Target, an AAA domain-containing protein from Lewinellaceae (possibly a single domain of it): MNFILIFGPPAVGKMTVGKALAAKTGYKLMHNHVSLELANRFFDFGTDPFRKIDRLVRFGVFEVVADSDLPGFIFTFCWAMGLPEDRKYVDQIVKIFTDAGAKVHYVELTASQATRLKRNRHPDRLAEKPSKRNIAHSEKCLLSDDENYRENTLPGEMPERKIFKINNESLTADEVADLVMGHYGFPADV

Starting binder, a nanobody (VHH): EVQLVESGGGQVETGGSLRLSCQASGSTYVIQAMAWFRQRPGKEREFVATINEDGDATTYGSSVKGRFTISRDNAKSTVYLQMNSLKPEDTAVYYCYANEWGSHSWGQGTQVTVSS

Predicted structure:
């Protein structure tokens, strides 16, 4: 199976690209917020029970999917490049899939902060991510996140992962998905 | 910063063929993908074809699959679009695109006109 990790900074379009890729390939998508939104229905963000539900859902899904007959699976993540815990987390996920014989593909998205602020307000994002509907709060989180973390690779970083890095400033999600499919040779869903 | 120069556009009759070329220059890193997009009059931009850095993987838009072929000559830093069995619906400005490790570049576009 093909495992695709789409990563990049907040509001760069990981979910919309993941959806476009899933629609074009028939691959299944679990975006980063699926488990967070589930946990947040019961517990406040960052509490112990919140983190327990989030982890159980994610790793339960990864283990079952990796052993399945699915042709592909797409996961999205805000990966902080300088944070050892994020690297360890990504490596744990990747190991589940590689141990099951999956091919791992890294897709990195980048866009200017100005564009990501515009995308953060977009109605489609707000419909998919109810926790982001307080725009004043979500903008503050986006700006704070950019201040504290580097969530894009530097040129030549992690060359062994063969990261496909796309600046999507002027590309639609469908166009990005087409480029990803052509880069890895993913078949179209018929 | 990559500069892209398209050539090979022109006018052709329905059923005819054209070959577009796009030459890249000024790259600092590997150009991971090269692609063709097109814009028909009054329409949004449409994906045509893309090819990876090694030339071993491609994807085509549904409207051109089976008629168009993308190829790449890395020694010449050039991507080609062979367009066969052309239809009036293929009339558009064709744009070359390059992705160099998260830097994107667009060509100026070349006009293709397919007459009845």
């Amino acid at each position: 199976m093909n495992f695709i990790l789409i990563f990049g900074p907040p509001a760069v379009g990981k979910m919309t690209v993941g959806k476009a890729l899933a629609a074009k390939t028939g691959y299944k998508l679990m975006h980063n917020h699926v488990s967070l939104e589930l946990a947040n229905r019961f517990f406040d963000f960052g509490t112990d029970p919140f983190r327990k539900i989030d982890r159980l859902v994610r790793f339960g899904v990864f283990e079952v999917v990796a052993d399945s007959d699915l042709p592909g699976f797409i996961f999205t993540f805000c990966w902080a490049m300088g944070l050892p815990e994020d690297r360890k987390y990504v490596d744990q996920i990747v190991k589940i899939f590689t141990d099951a014989g999956a091919k791992v593909h890294y897709v990195e998205l980048t866009a200017s902060q100005a564009t990501r602020l515009k995308r953060n307000r977009h109605p489609d994002r707000l419909a998919e991510k109810p926790s982001k509907r307080n725009i004043a709060h979500s903008e503050k989180c986006l700006l704070s996140d950019d201040e504290n973390y580097r969530e894009n690779t530097l040129p030549g970083e992690m060359p062994e992962r063969k990261i496909f890095k796309i600046n999507n400033e002027s590309l639609t999600a469908d166009e990005v998905a087409d480029l990803v499919m052509g880069h890895y040779g993913f078949p179209a869903d018929v | 910063e990559v500069q892209l120069v398209e050539s090979g556009g022109g006018q052709v009759e329905t059923g005819g063929s054209l070959r577009l070329s796009c030459q890249a220059s000024g790259s600092t890193y590997v150009i991971q993908a090269m692609a063709w997009f097109r814009q028909r009059p009054g329409k949004e931009r449409e994906f045509v074809a893309t090819i990876n850095e090694d030339g071993d993987a491609t994807t085509y838009g549904s409207s051109v699959k089976g008629r168009f072929t993308i190829s790449r000559d890395n020694a010449k830093s050039t991507v080609y679009l062979q367009m066969n069995s052309l239809k009036p619906e293929d009339t558009a400005v064709y744009y070359c695109y390059a992705n160099e490790w998260g830097s994107h570049s667009w060509g100026q576009g070349t006009q293709v006109t397919v007459s009845s």

The site lay near the target's C-terminus. It took in a strand from Phe164 to Asn167, a loop carrying Ser170 and Leu171, and a helix presenting Glu175, Asp178, Leu179, Met181, Gly182 and His183. At the start, the binder's CDR1 and CDR3 met the strand, CDR2 lay against the end of the helix, and framework residues covered the loop and the helix's first turns. Numbering is sequential along each chain and follows no antibody scheme. All structures and binding effects described here were computed, and none was measured.

In round 1, p.Gln32Trp+p.Asn99Met produced far looser predicted binding than the starting design, then the current lead. The binder's Gln32, in CDR1, had hydrogen-bonded to the backbone of target Ile163 and Lys165 and packed on Phe164. Asn99, in CDR3, had also bonded to the Lys165 backbone. The variant could not be placed reliably on the target, so its new contacts were unknown. Exchanging amides for larger, mostly hydrophobic side chains plausibly left the strand's backbone without partners, though neither replacement was tested alone.

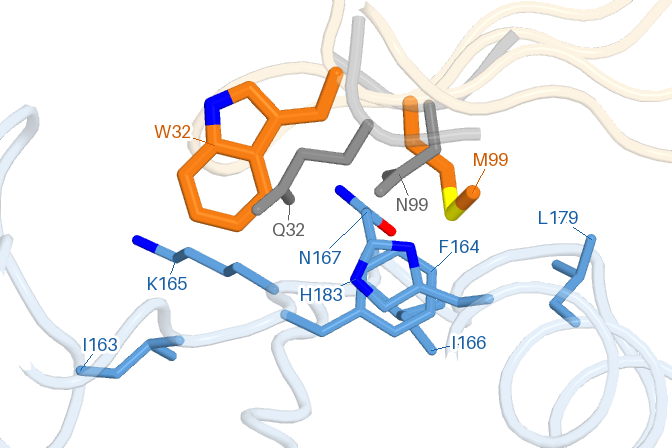
The p.Gln32Trp+p.Asn99Met replacements near target Ile163, Phe164, Lys165 and His183, with old side chains gray, new ones orange and target residues blue. Here and below, any dashes link polar atoms that lie close in one sampled model; the text counts only contacts that most of the models share.

In round 2, the modelling suggested that p.Tyr29Phe+p.Gly102Tyr might render the binder far less potent at binding than the current lead. Position 29, in CDR1, packed on target Pro155 with either ring. Gly102, in CDR3, had made a backbone-to-backbone hydrogen bond with target Lys165, whereas Tyr102 lost it and rested on Leu154 and Pro155. Elsewhere, binder Asn52 lost its bond to the target His183 backbone, and binder Trp106 gained one to target Ser170. A bulky ring may have kept CDR3 from lying close to the strand.

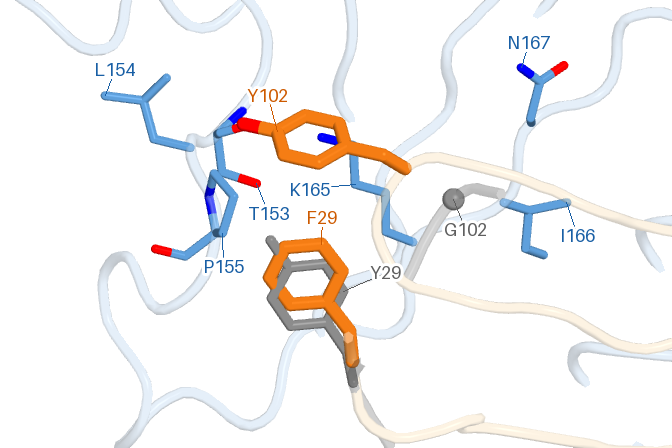
The p.Tyr29Phe+p.Gly102Tyr replacements with target Leu154, Pro155 and Lys165.

In round 3, the predicted interaction between the target and the p.Ala57Val variant suffered. This CDR2 position only grazed the target from Gly182 to Gly185, before and after. Binder Phe37 picked up packing on target Leu179, but binder Asn52 lost its hydrogen bond and packing with His183. The branched valine may have nudged CDR2 enough to disturb that neighbour.

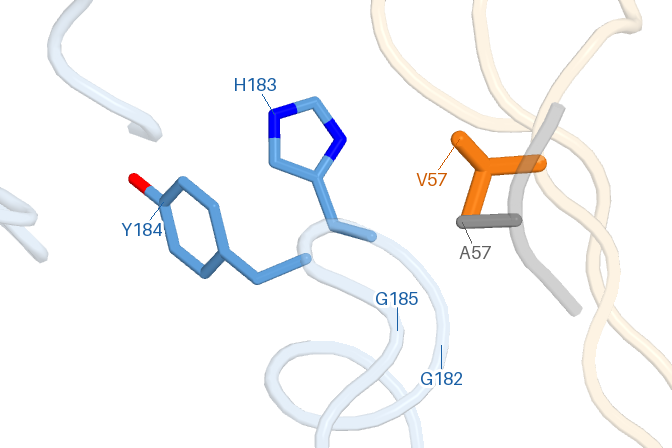
The p.Ala57Val replacement beside target Gly182, His183, Tyr184 and Gly185.

Round 4 introduced p.Gly102Arg: likely a poorer binder than the current lead, by prediction. Arg102 packed on target Pro155, and the backbone bond to Lys165 disappeared again. New contacts from binder Trp101 to target Leu154 and from binder Trp106 to target Ser170 apparently did not compensate. Made alone, this replacement supported the idea that a large side chain at 102 was costly.

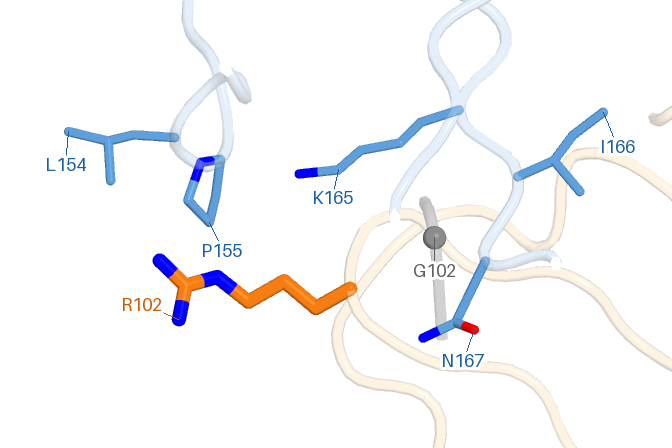
The p.Gly102Arg replacement with target Leu154, Pro155 and Lys165.

In round 5, p.Tyr29Phe+p.Ala33Ser produced tighter predicted binding than the current lead and took its place. Phe29 no longer had a stable contact with the target, where Tyr29 had touched Pro155. Ser33, in CDR1, packed on target Phe164 just as alanine had, adding a hydroxyl with little extra bulk. The contacts did not explain the gain, and it could not be assigned to either replacement.

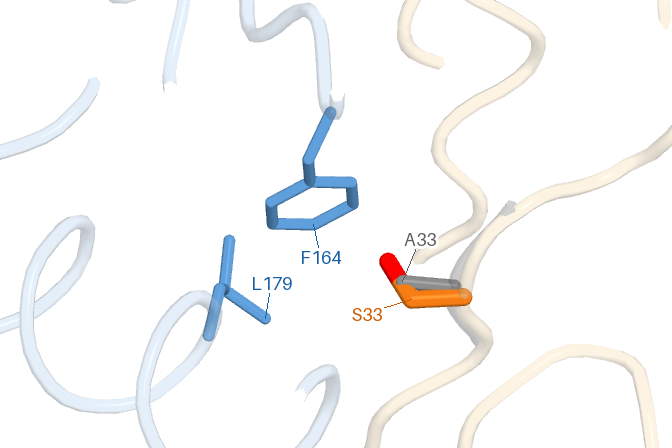
The p.Ala33Ser replacement beside target Phe164 and Leu179.

In round 6, p.Ser33Ile+p.Trp101Leu was predicted to leave the binder much less potent than the current lead. Ile33 reached beyond target Phe164 to Leu179 and His183. Position 101, in CDR3, only brushed target Ile163 and Lys165 with either side chain. The added hydrophobic contact might have been crowding between the target's strand and helix, although losing the tryptophan could also have mattered.

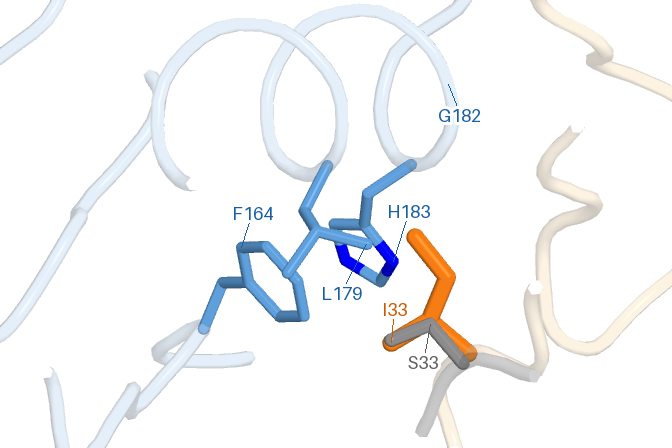
The p.Ser33Ile replacement among target Phe164, Leu179, Gly182 and His183.

In round 7, the computed interaction of the p.Thr50Phe+p.Asn99Tyr variant with the target suffered badly. The binder's Thr50, in CDR2, had packed on target Leu179 and Gly182, and Asn99 had bonded to the Lys165 backbone. No dependable model of the complex emerged. Aromatic rings may have been too large for these close approaches, but their separate effects were unknown.

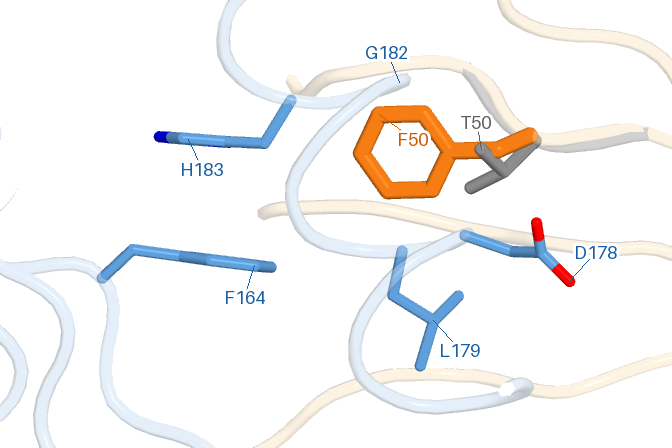
The p.Thr50Phe replacement, with the variant laid onto the earlier design's pose, near target Leu179, Gly182 and His183.

Round 8 tested p.Thr50Ile alone: likely a far poorer binder than the current lead in the models. Ile50 packed on target Leu179 and Gly182 as threonine had, so the contacts offered no explanation. A glycine lets a partner come very close to a helix, and even this modest increase in size, or the loss of the hydroxyl, may have spoiled the fit.

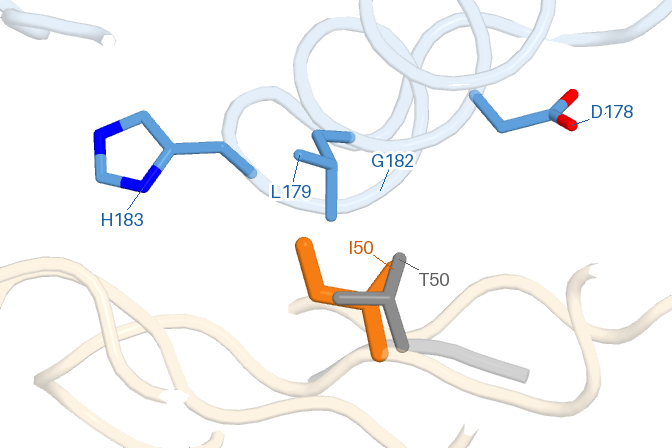
The p.Thr50Ile replacement facing target Leu179 and Gly182.

In round 9, p.Thr28Ser+p.His104Glu gave tighter modelled binding and became the current lead. Position 28, in CDR1, made no lasting target contact in either form. In CDR3, His104 had packed on target Asn167, whereas Glu104 hydrogen-bonded to Ser170. A carboxylate is a good acceptor for an exposed polar loop, which made this bond a plausible source of the gain, though the replacements were never separated.

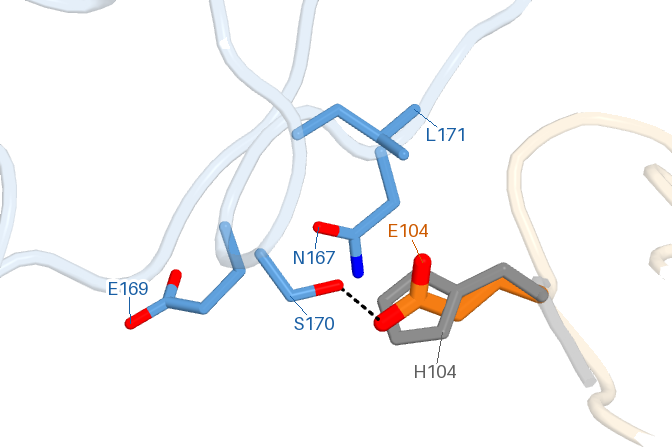
The p.His104Glu replacement near target Asn167, Glu169, Ser170 and Leu171.

In round 10, the prediction was that p.Glu53Asp+p.Gly102Ile would make the binder far less potent than the current lead. Position 53, in CDR2, stayed at the fringe of target His183. Ile102 gave up the backbone bond to target Lys165 and scarcely reached Pro155, while binder Gln32 lost a backbone bond to target His183. Binder Trp101 gained packing on target Pro155, and the bond from binder Trp106 to target Ser170 reappeared. The pattern resembled the earlier bulky replacements at 102.

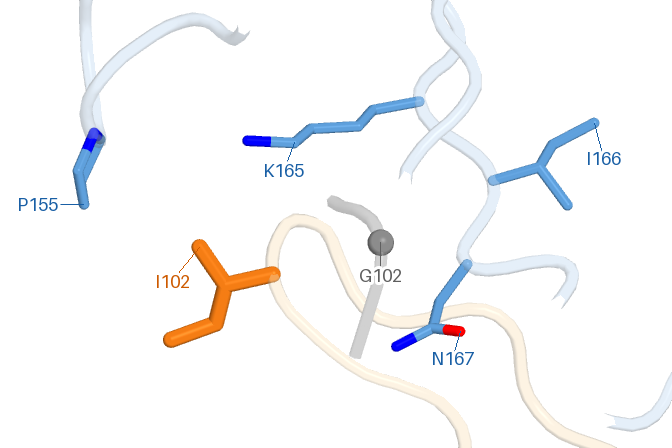
The p.Gly102Ile replacement with target Pro155, Lys165, Ile166 and Asn167.

In round 11, the predicted interaction between the target and the p.Thr59Tyr variant benefited, and it became the current lead. Thr59, in CDR2, had packed on target Met181 and hydrogen-bonded to the Gly182 backbone. Tyr59 gave up that bond but lay across both Asp178 and Met181. Broader coverage of the helix surface seemed to be worth more than the lost bond.

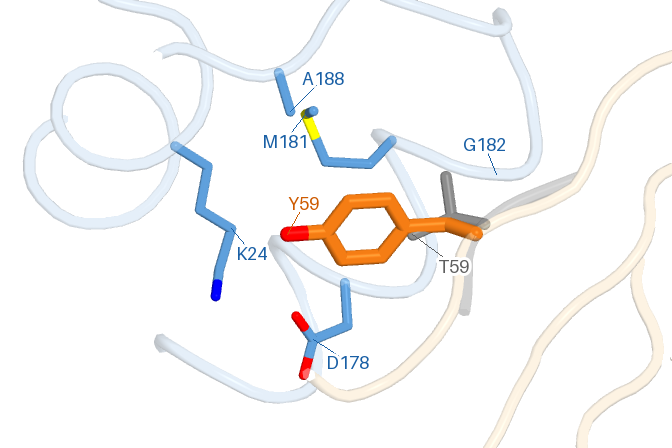
The p.Thr59Tyr replacement beside target Asp178, Met181 and Gly182.

Round 12 brought p.Tyr59Lys: likely on par with the current lead in predicted binding, so tyrosine stayed. Lys59 kept the packing on target Asp178 and Met181 and added a salt bridge to Asp178, but it also came close to the positively charged target Lys24. Attraction and repulsion may have cancelled. The tie suggested that reach along the helix mattered more than an aromatic ring.

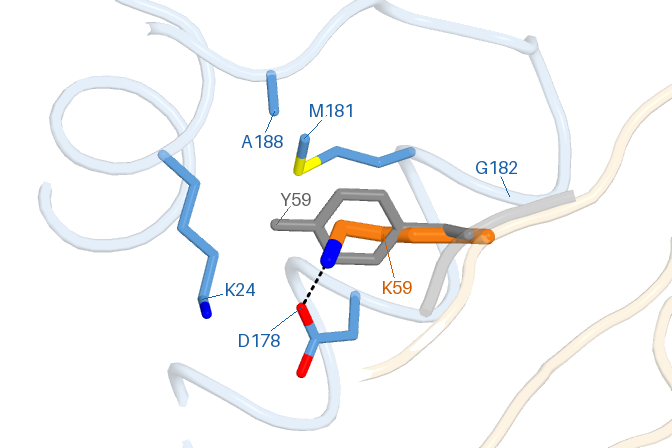
The p.Tyr59Lys replacement near target Lys24, Asp178 and Met181.

In round 13, p.Ser33Lys produced much looser predicted binding than the current lead. Where serine had touched only target Phe164, lysine also packed on Leu179 and His183 and bonded to the Gly182 backbone. Binder Trp106 again bonded to target Ser170, but binder Gln32 lost its packing on target Phe164. A long, charged side chain probably sat poorly in this confined, partly hydrophobic space, despite its extra contacts.

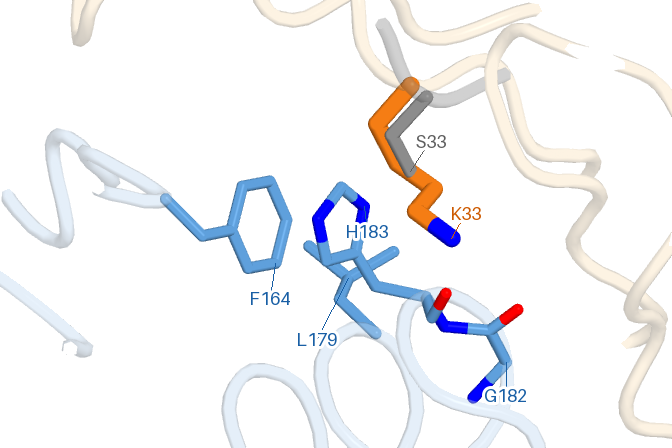
The p.Ser33Lys replacement among target Phe164, Leu179, Gly182 and His183.

In round 14, the models indicated that p.Ser33Asp+p.Thr58Ile might leave the binder about as potent as the current lead, which was retained. Asp33 kept the packing on target Phe164 and added packing and a hydrogen bond with His183. Position 58, in CDR2, remained only marginally in touch with target Gly182. Binder Gln32 lost its hold on target Ile163 and Phe164, perhaps offsetting the new bond. A short polar residue thus appeared tolerable at 33, at least in this pairing.

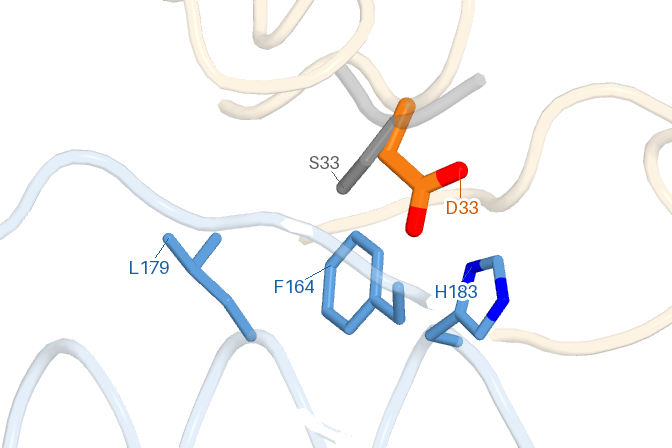
The p.Ser33Asp replacement with target Phe164, Leu179 and His183.

In round 15, the modelled interaction between the target and the p.Asn52Pro+p.Gly102Tyr variant suffered severely. Asn52, in CDR2, had packed on target His183 and bonded to its backbone, while proline, which cannot donate a hydrogen bond, hardly met the helix. Tyr102 traded the Lys165 bond for packing on target Leu154 and Pro155 and a bond to the Leu154 backbone. Binder Gln32 also lost its bond to target Ile163. Minor gains at binder Tyr59 and Trp106 apparently could not make up for weakened attachment to both strand and helix.

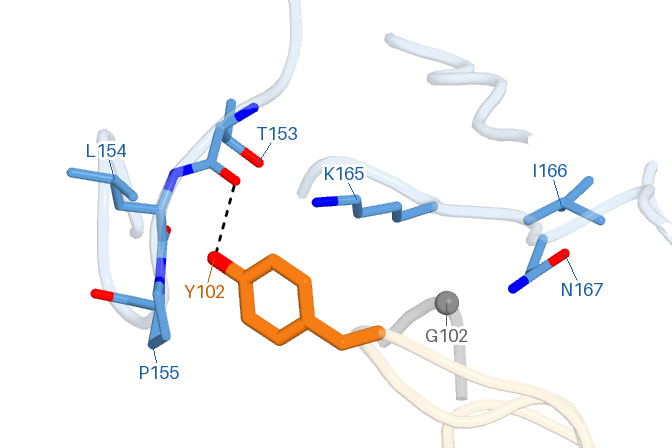
The p.Gly102Tyr replacement with target Leu154, Pro155 and Lys165.

Round 16 tested p.Ile51Leu+p.Gly102Ala: likely on par with the current lead by computation, and not carried forward. Leu51, in CDR2, just reached target Gly182, where isoleucine had made no consistent contact. Ala102 preserved the backbone bond to target Lys165 and packed on Lys165, Ile166 and Asn167, while binder Trp101 gained packing on target Ile163. A methyl group seemed to fit where larger side chains had not, though with no evident advantage.

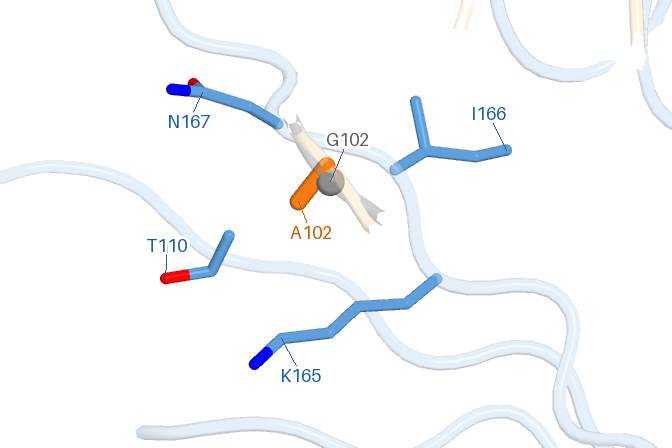
The p.Gly102Ala replacement along target Lys165, Ile166 and Asn167.

The best design overall was the lead from round 11, carrying p.Thr28Ser+p.Tyr29Phe+p.Ala33Ser+p.Thr59Tyr+p.His104Glu. It was predicted to bind far better than the starting design, with a confidently modelled interface.

Final binder: EVQLVESGGGQVETGGSLRLSCQASGSSFVIQSMAWFRQRPGKEREFVATINEDGDATYYGSSVKGRFTISRDNAKSTVYLQMNSLKPEDTAVYYCYANEWGSESWGQGTQVTVSS

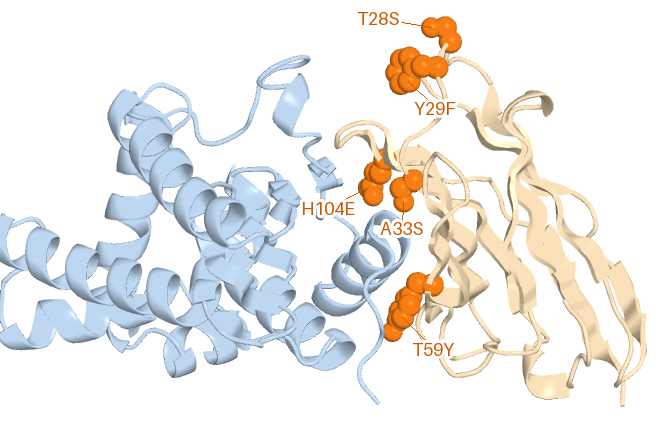
The whole final complex, with the target pale blue, the binder pale orange and the side chains that differ from the start as orange spheres.

Taken together, the predictions favored a binder that kept its hydrogen bonds to the target's exposed backbone: Gln32 to Ile163, Asn99 and Gly102 to Lys165, and Asn52 to His183. They favored small residues at the close approaches, namely glycine or alanine at binder position 102, serine or another short residue at 33, threonine at 50 and alanine at 57. Longer side chains suited position 59, where tyrosine or lysine covered target Asp178 and Met181, and glutamate at 104 offered a partner to target Ser170. The final model also rested on binder residues that were never varied: Arg45 paired with target Glu175, Phe37 and Phe47 lay on the helix, and Tyr97 and Trp106 packed on target Leu171. The changes to avoid, by prediction, were added bulk at 33, 50, 57 or 102 and probably the loss of the amides at 32, 52 and 99, even when a replacement brought new contacts.